# Mutating a nanobody at its interface with the sulfur carrier protein ThiS

Target, ThiS from Eubacteriales: MNIVLNGKELILAEGMSIENLIEQRGLRPDTIIVEHNLQVVKRERWSSILLKENDQLEILRFVGGG

Starting nanobody (VHH): EVQLVESGGGLVQPGGSLTLSCAASGSISSFKVIAWYRQAPGKKRELVAGILRSDYPFYMDSVKGRFTISRDNAKNSVYLQMNSLRAEDTAVYYCAAGTGSSEDIEELWDYWGQGTLVTVSS

In silico complex, binder last:
Amino acid sequence: MNIVLNGKELILAEGMSIENLIEQRGLRPDTIIVEHNLQVVKRERWSSILLKENDQLEILRFVGGG
Amino acid sequence: EVQLVESGGGLVQPGGSLTLSCAASGSISSFKVIAWYRQAPGKKRELVAGILRSDYPFYMDSVKGRFTISRDNAKNSVYLQMNSLRAEDTAVYYCAAGTGSSEDIEELWDYWGQGTLVTVSS
């Protein structure tokens, strides 16, 4: 499936959750904010949200940034 | 091109309050993030607070509970309400807006204001 992550297209395996994506990218959960289709989603919901075709995902890291 | 102009800075006593404004010359509804940074003399510029396109606010730990960020899309403006001010809050405060694609917030910023000085002194 194809999603948009931080304004760029990304091809993912079917059935991936937001949590799976965050783990795959090696991001520390306590350092990021996740916005899914213009709604912030908290860490406790990430495993229950399956990504869909054309989902808009914004991930911002603001701790330890360069 | 969008221009950002900060206002509302000034001299205030410890424990006091100020409201900073960031006025944009164009629409702010499409920016991914609008944020406030500050820079104290001799220090690096640091993130203070920001607001996402969804209107979700976020704050650095040093200001959480004392500062509130908000925005008014009709006025193309973002506000920083600063309460319980301390000497360590003395800095030039900058508004920044971005549409960048990086996950690193420090790499998002397309536009910066010129800054407004806040001095907290007795």

The site comprised target strand residues I33, E35 and E58 to R61, with loop residues such as N6, V40 and F62. Binder CDR3 paired its backbone with target R61, CDR1 reached E58, and CDR2 lay against I33, E35, V40 and K42. Numbering is sequential along each chain, with no antibody scheme applied.

All structures and outcomes here reflect a prediction model's reading of the interface; none was measured. A script made each candidate by mutating the incumbent, the best binder design up to that point.

## 1. S101Q and E103N

Both mutations fell in CDR3, where S101 grazed target N6 and K8, and E103 formed salt bridges with target R25 and R61 and a backbone hydrogen bond with R61. Computed binding went down. The candidate could not be placed reliably; lost charge pairing may have contributed, but the mutations were not separated.

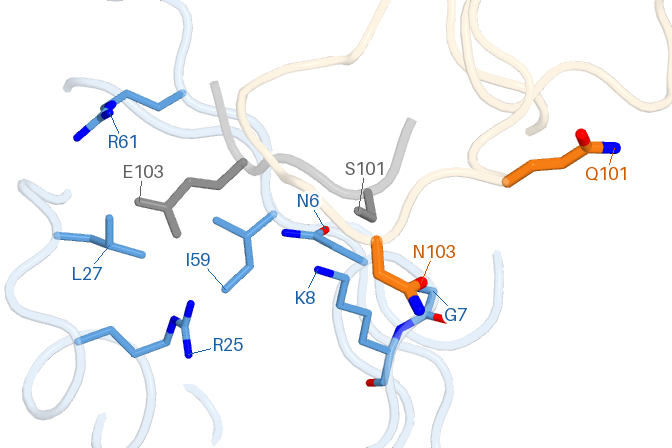
E103N and S101Q laid onto the earlier pose, with old side chains gray, new ones orange, and target residues including N6, R25 and R61 blue. Dashes in these pictures mark polar contacts in a single prediction; a bond that most other predictions lack is treated as absent in the text.

## 2. S101R

Arginine replaced S101, at the fringe of target N6 and K8. The prediction was essentially unchanged, and the starting design stayed. The arginine only brushed the same residues, apparently finding no partner for its charge, while binder Y56 gained contact with target I33.

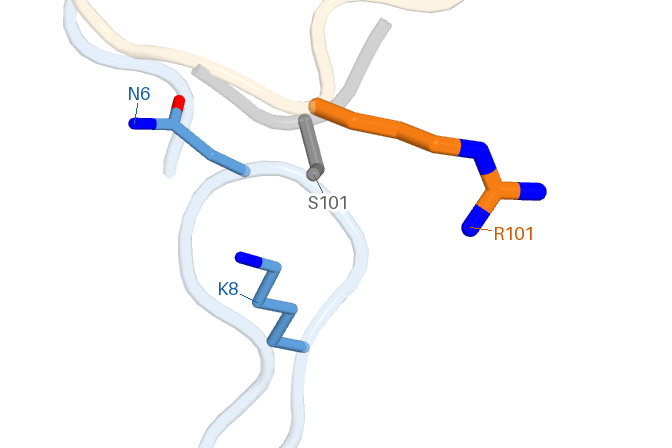
S101R beside target N6 and K8.

## 3. Y56R and I105M

Y56 in CDR2 rested on target V40 and K42, while I105 in CDR3 lay against target R61 and F62 and bonded to the R61 backbone. The pair was disfavored by the calculation. No dependable pose emerged, though either a charge replacing the aromatic ring or a more flexible chain at 105 could have loosened the packing.

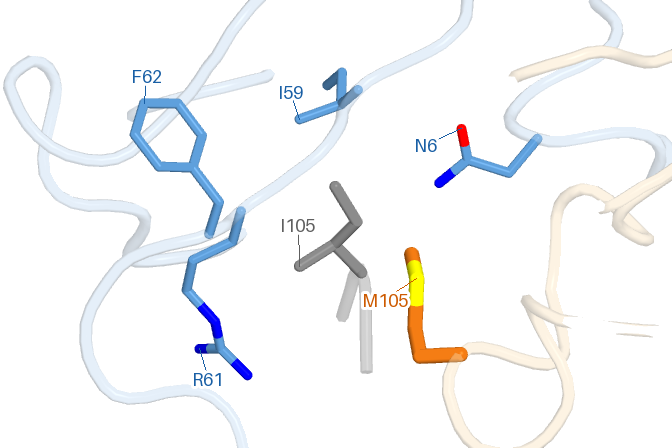
I105M laid onto the earlier pose, near target I59, R61 and F62.

## 4. E103I

This mutation exchanged the glutamate paired with target R25 and R61 for a branched hydrocarbon. Computed binding went up, and the candidate became the incumbent. I103 kept the backbone bond to R61 and nestled against target L27, I59 and R61. Covering this nonpolar patch probably repaid the loss of the salt bridges, which often contribute little when exposed to water.

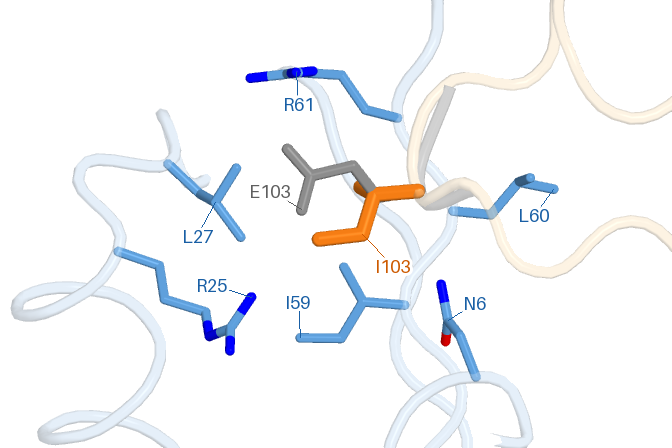
E103I among target R25, L27, I59 and R61.

## 5. I105D

Aspartate replaced I105, which in the incumbent touched target L60, R61 and F62 and shared a backbone hydrogen bond with R61. The candidate came out far behind in the prediction. Its pose was uncertain, but the likely cost was putting a short, strongly hydrated carboxylate where a hydrocarbon had covered leucine and phenylalanine.

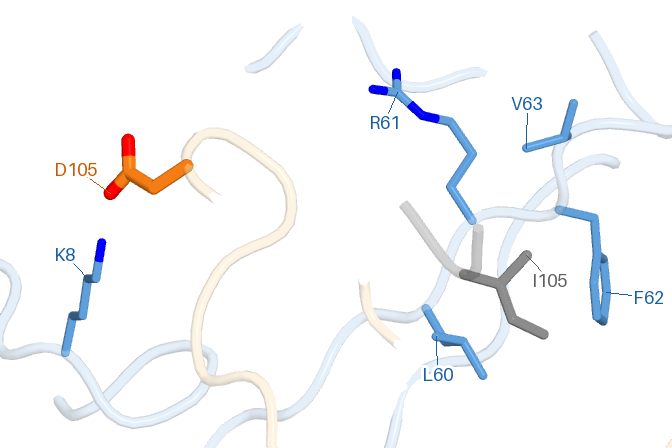
I105D laid onto the earlier pose, with target L60, R61 and F62.

## 6. S54T and L108D

S54 in CDR2 hydrogen-bonded to target E35 through both backbone and side chain, and L108 in CDR3 leaned on target L60. The double mutation was computed to be strongly unfavorable. The model settled on no clear arrangement. Charge beside the nonpolar L60 was a plausible cause, although the threonine could not be excluded.

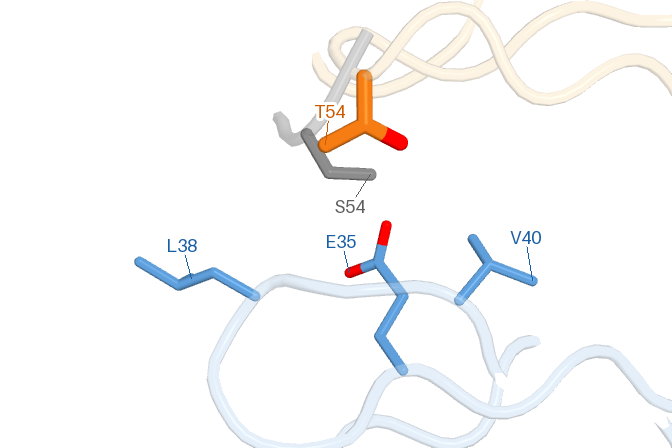
S54T near target E35, L38 and V40.

## 7. K32S and S101D

K32 in CDR1 formed a salt bridge with target E58 and lay against it, whereas S101 skimmed target N6 and K8. Computed binding fell. With no trustworthy pose, the reason remained tentative: removing a positive charge and adding a negative one may have suited the neighborhood of E58 poorly.

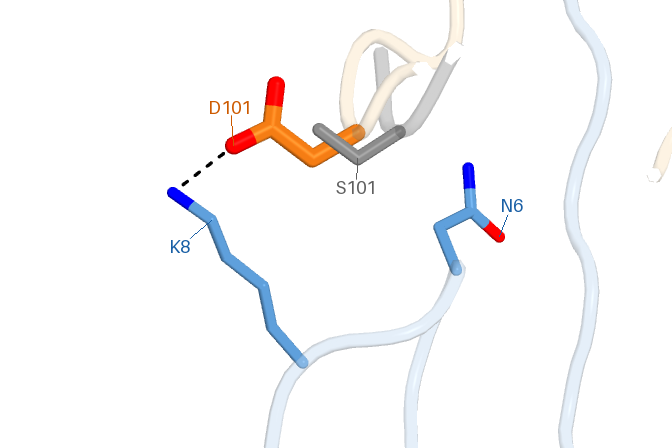
S101D beside target N6 and K8.

## 8. I103E and D104E

This candidate returned glutamate to 103, where isoleucine touched target L27, I59 and R61, and lengthened D104, a salt-bridge partner of R61. It came out about level and was not adopted. E103 paired with target R25 and E104 with R61. Binder R53 gained contact with target L38, while binder L52 and F58 lost target E35 and L60, respectively. These changes may have offset one another.

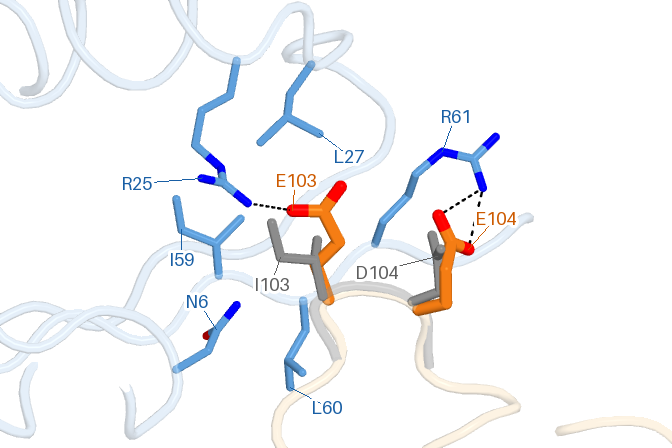
I103E and D104E with target R25, L27, I59 and R61.

## 9. K32R and S102E

K32 was paired with target E58, and S102 in CDR3 made only glancing contact with target N6. The calculation favored the candidate, and both mutations were carried forward. R32 retained the salt bridge and also packed against and hydrogen-bonded to N6, as its broad guanidinium group allows. Binder S101 engaged N6 too, E102 stayed peripheral, and S54 lost its backbone bond to target E35. The contacts pointed toward the arginine without isolating it.

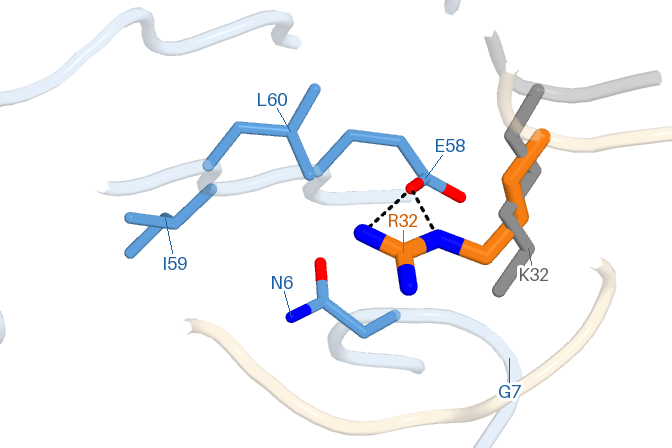
K32R near target N6, E58 and I59.

## 10. G100I

Isoleucine replaced G100, a CDR3 residue with no lasting target contact. The change was computed to be unfavorable. I100 scarcely reached target L60, and the pose shifted: binder R32 and S101 lost their hydrogen bonds to target N6, while new contacts formed at target L60 and R61. Glycine may have permitted a loop shape that a branched residue could not.

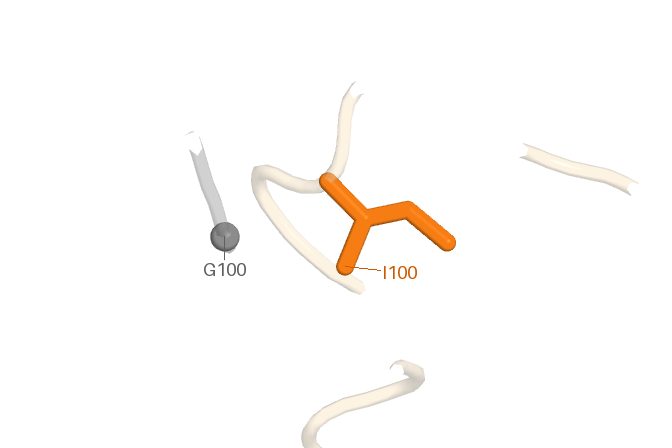
G100I, with the old binder laid onto the new pose.

## 11. S54V

The hydroxyl of S54 still hydrogen-bonded to target E35 when valine was substituted. This candidate came out ahead in the prediction and took over as incumbent. V54 packed against E35, while binder R32 and S101 lost some packing around target N6. An exposed hydrogen bond may have been worth little, but the contacts did not clearly explain the gain.

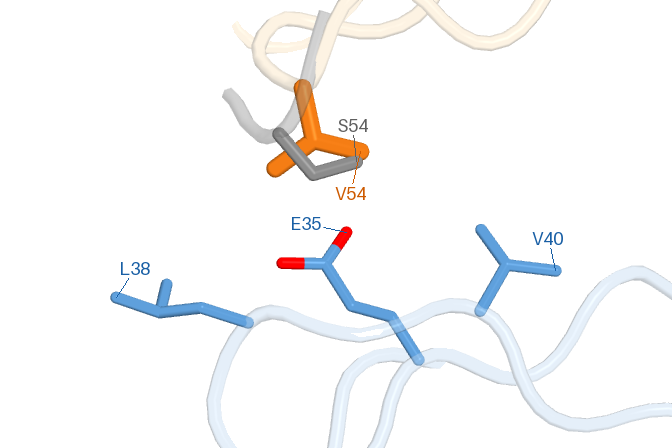
S54V beside target E35, L38 and V40.

## 12. I103W and D104W

Tryptophans replaced I103, which touched target R61 and bonded to its backbone, and D104, which paired with its charge. Computed binding dropped. W103 spread across target L5, N6, R25, L27, I59 and R61, and W104 lay on R61 and V63. The wider coverage apparently did not make up for losing the salt bridge, binder F58's contact with target L60, and binder S101's bond to target N6.

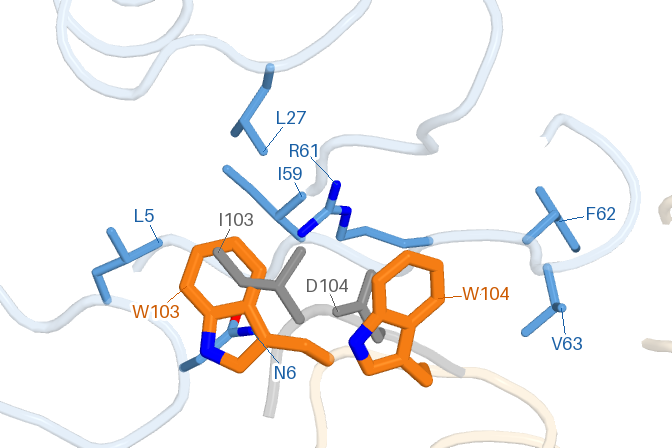
I103W and D104W among target L5, L27, R61 and V63.

## 13. R32T

R32, here changed to threonine, formed a salt bridge with target E58 and a hydrogen bond to the target I59 backbone. The calculation disfavored the mutation. T32 made no persistent contact, presumably lacking both reach and charge, and extra packing by binder S101 and I103 did not compensate.

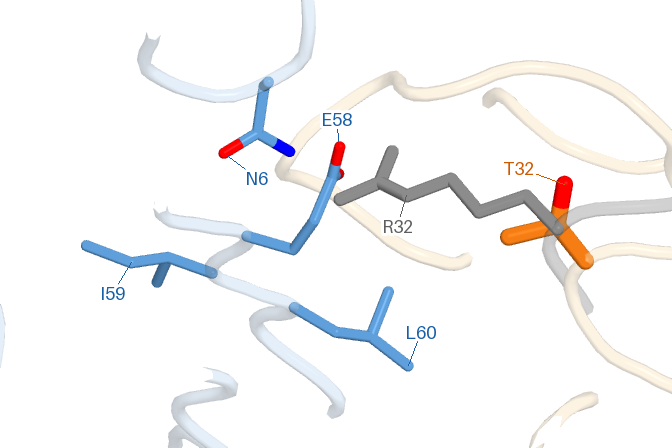
R32T near target E58 and I59.

## 14. Y59E

Binder Y59 in CDR2 only grazed target F62 before its replacement by glutamate. Computed binding held steady, and the incumbent was retained. Binder E59 had no regular partner, although I103 gained contact with target I59. The position seemed too peripheral for this exchange to matter.

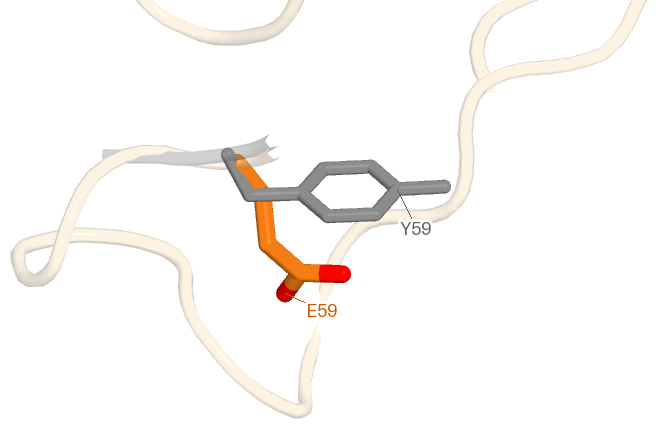
Y59E on the binder, with no target residue close enough to be drawn.

## 15. Y56T and I103V

Both mutations shortened side chains: Y56 covered target I33 and V40, and I103 lay against target R61. Computed binding went down sharply. T56 reached V40 alone, whereas V103 preserved both the packing and the backbone bond at R61. Loss of the ring over I33 was the more visible explanation, though a smaller residue at 103 may have added to the cost.

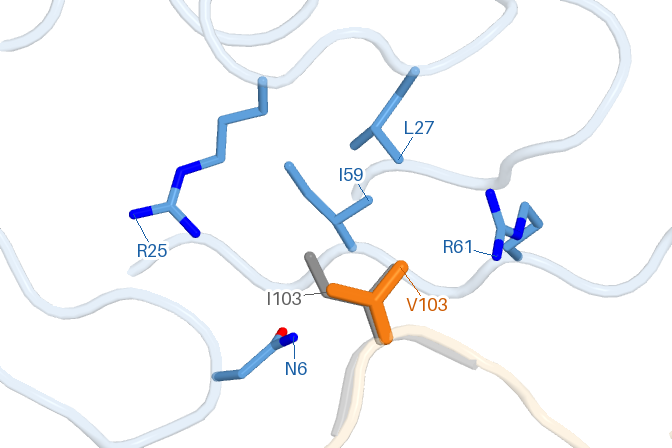
I103V with target L27, I59 and R61.

## 16. E106D and W109M

Neither E106 nor W109, both in CDR3, touched the target consistently. Their joint replacement was computed to be favorable, giving a new incumbent. D106 and M109 likewise made no steady contact, so the interface offered no explanation; an effect on loop conformation was only a possibility.

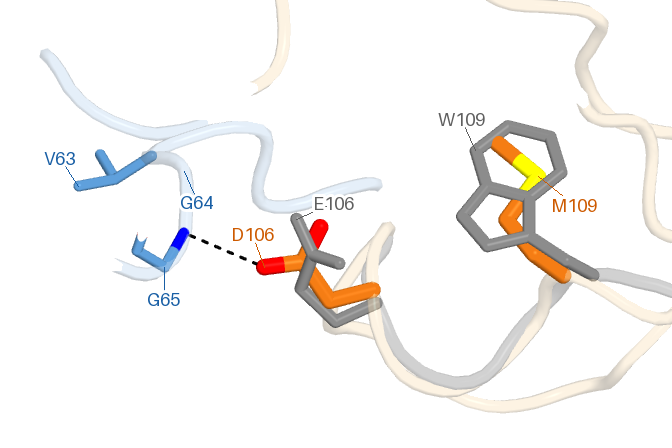
E106D and W109M with target V63, G64 and G65.

## 17. S101R and I103L

S101 now hydrogen-bonded to target K8 and, through its backbone, to target N6, while I103 touched target L27 and R61. The candidate came out ahead in the prediction, and both mutations were kept. R101 held the backbone bond, packed against N6 and formed a salt bridge with target E58. L103 lay on target I59 and R61 with its backbone bond intact, and binder V54 lost contact with target E35.

S101R alone had made little difference in candidate 2. Intervening mutations may have positioned the arginine to reach E58, or the leucine may have contributed.

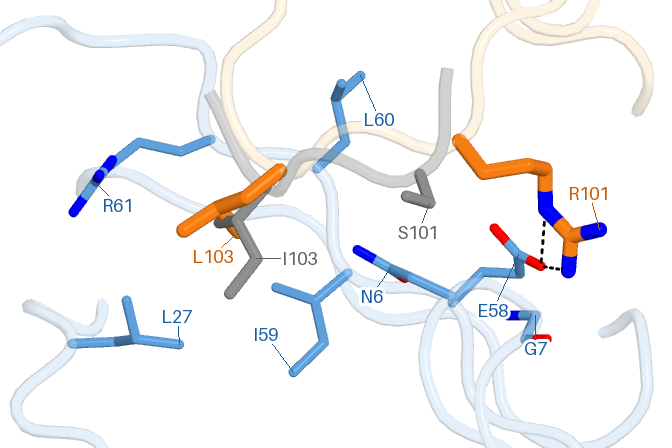
I103L and S101R among target N6, E58, I59 and R61.

## 18. I105W

Tryptophan replaced I105, which sat against target L60 and F62 and bonded to the target R61 backbone. The calculation strongly disfavored it. No reliable pose was found, but the bulky indole probably could not fit, suggesting that nonpolar character alone was insufficient here.

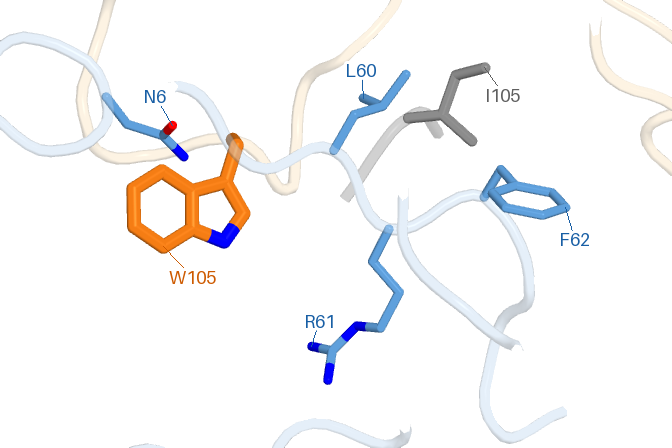
I105W laid onto the earlier pose, near target L60, R61 and F62.

## 19. R32K and L103I

These conservative mutations altered R32, which engaged target E58 and the I59 backbone, and L103, which touched target I59 and R61. The candidate fell behind in the prediction. I103 kept the leucine's contacts and K32 still paired with E58, but the I59 hydrogen bond disappeared, and binder R101 lost its N6 packing and E58 salt bridge. R32 may have organized this polar network, although the two effects were not separated.

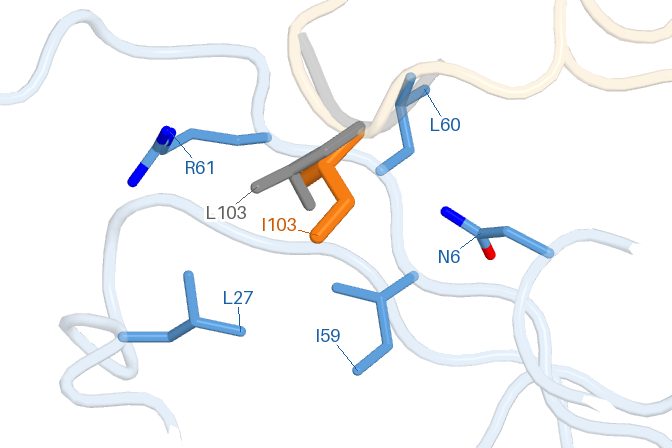
L103I beside target L27, I59 and R61.

## The final design and what the predictions favor

Candidate 17 was the best design overall, with computed binding far above that of the start. It carried K32R, S54V, S101R, S102E, E103L, E106D and W109M, and its interface was predicted with confidence.

Final sequence: EVQLVESGGGLVQPGGSLTLSCAASGSISSFRVIAWYRQAPGKKRELVAGILRVDYPFYMDSVKGRFTISRDNAKNSVYLQMNSLRAEDTAVYYCAAGTGRELDIDELMDYWGQGTLVTVSS

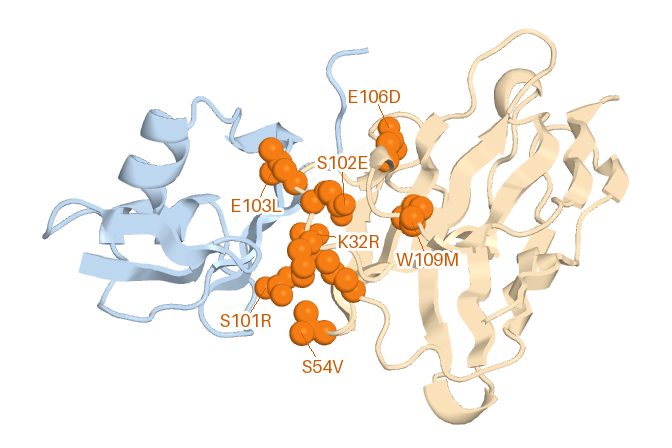
The final complex, with the target pale blue, the binder pale orange, and side chains that differ from the start as orange spheres.

The predictions favor a CDR3 whose backbone pairs with target R61 at binder positions 103 and 105. Position 103 suits a medium aliphatic side chain, leucine or isoleucine, against target I59 and R61. Position 104 suits an acid that pairs with R61, and 105 suits isoleucine over target L60 and F62.

Around this core, the calculation prefers arginine at binder 32, reaching target E58 and the I59 backbone, joined in the final context by R101 at target N6 and E58. Aromatic binder residues Y56 and F58 cover target I33, V40, L60 and F62, and framework L47 also meets F62, although 58 and 47 were never varied. Valine is preferred to serine at binder 54, for unclear reasons.

The predictions argue against aspartate or tryptophan at binder 105, a short neutral residue at 32, and a bulky replacement for G100. On the weaker evidence of paired mutations, they also discourage removing the ring at 56, placing an acid at 108, or filling 103 and 104 with tryptophan.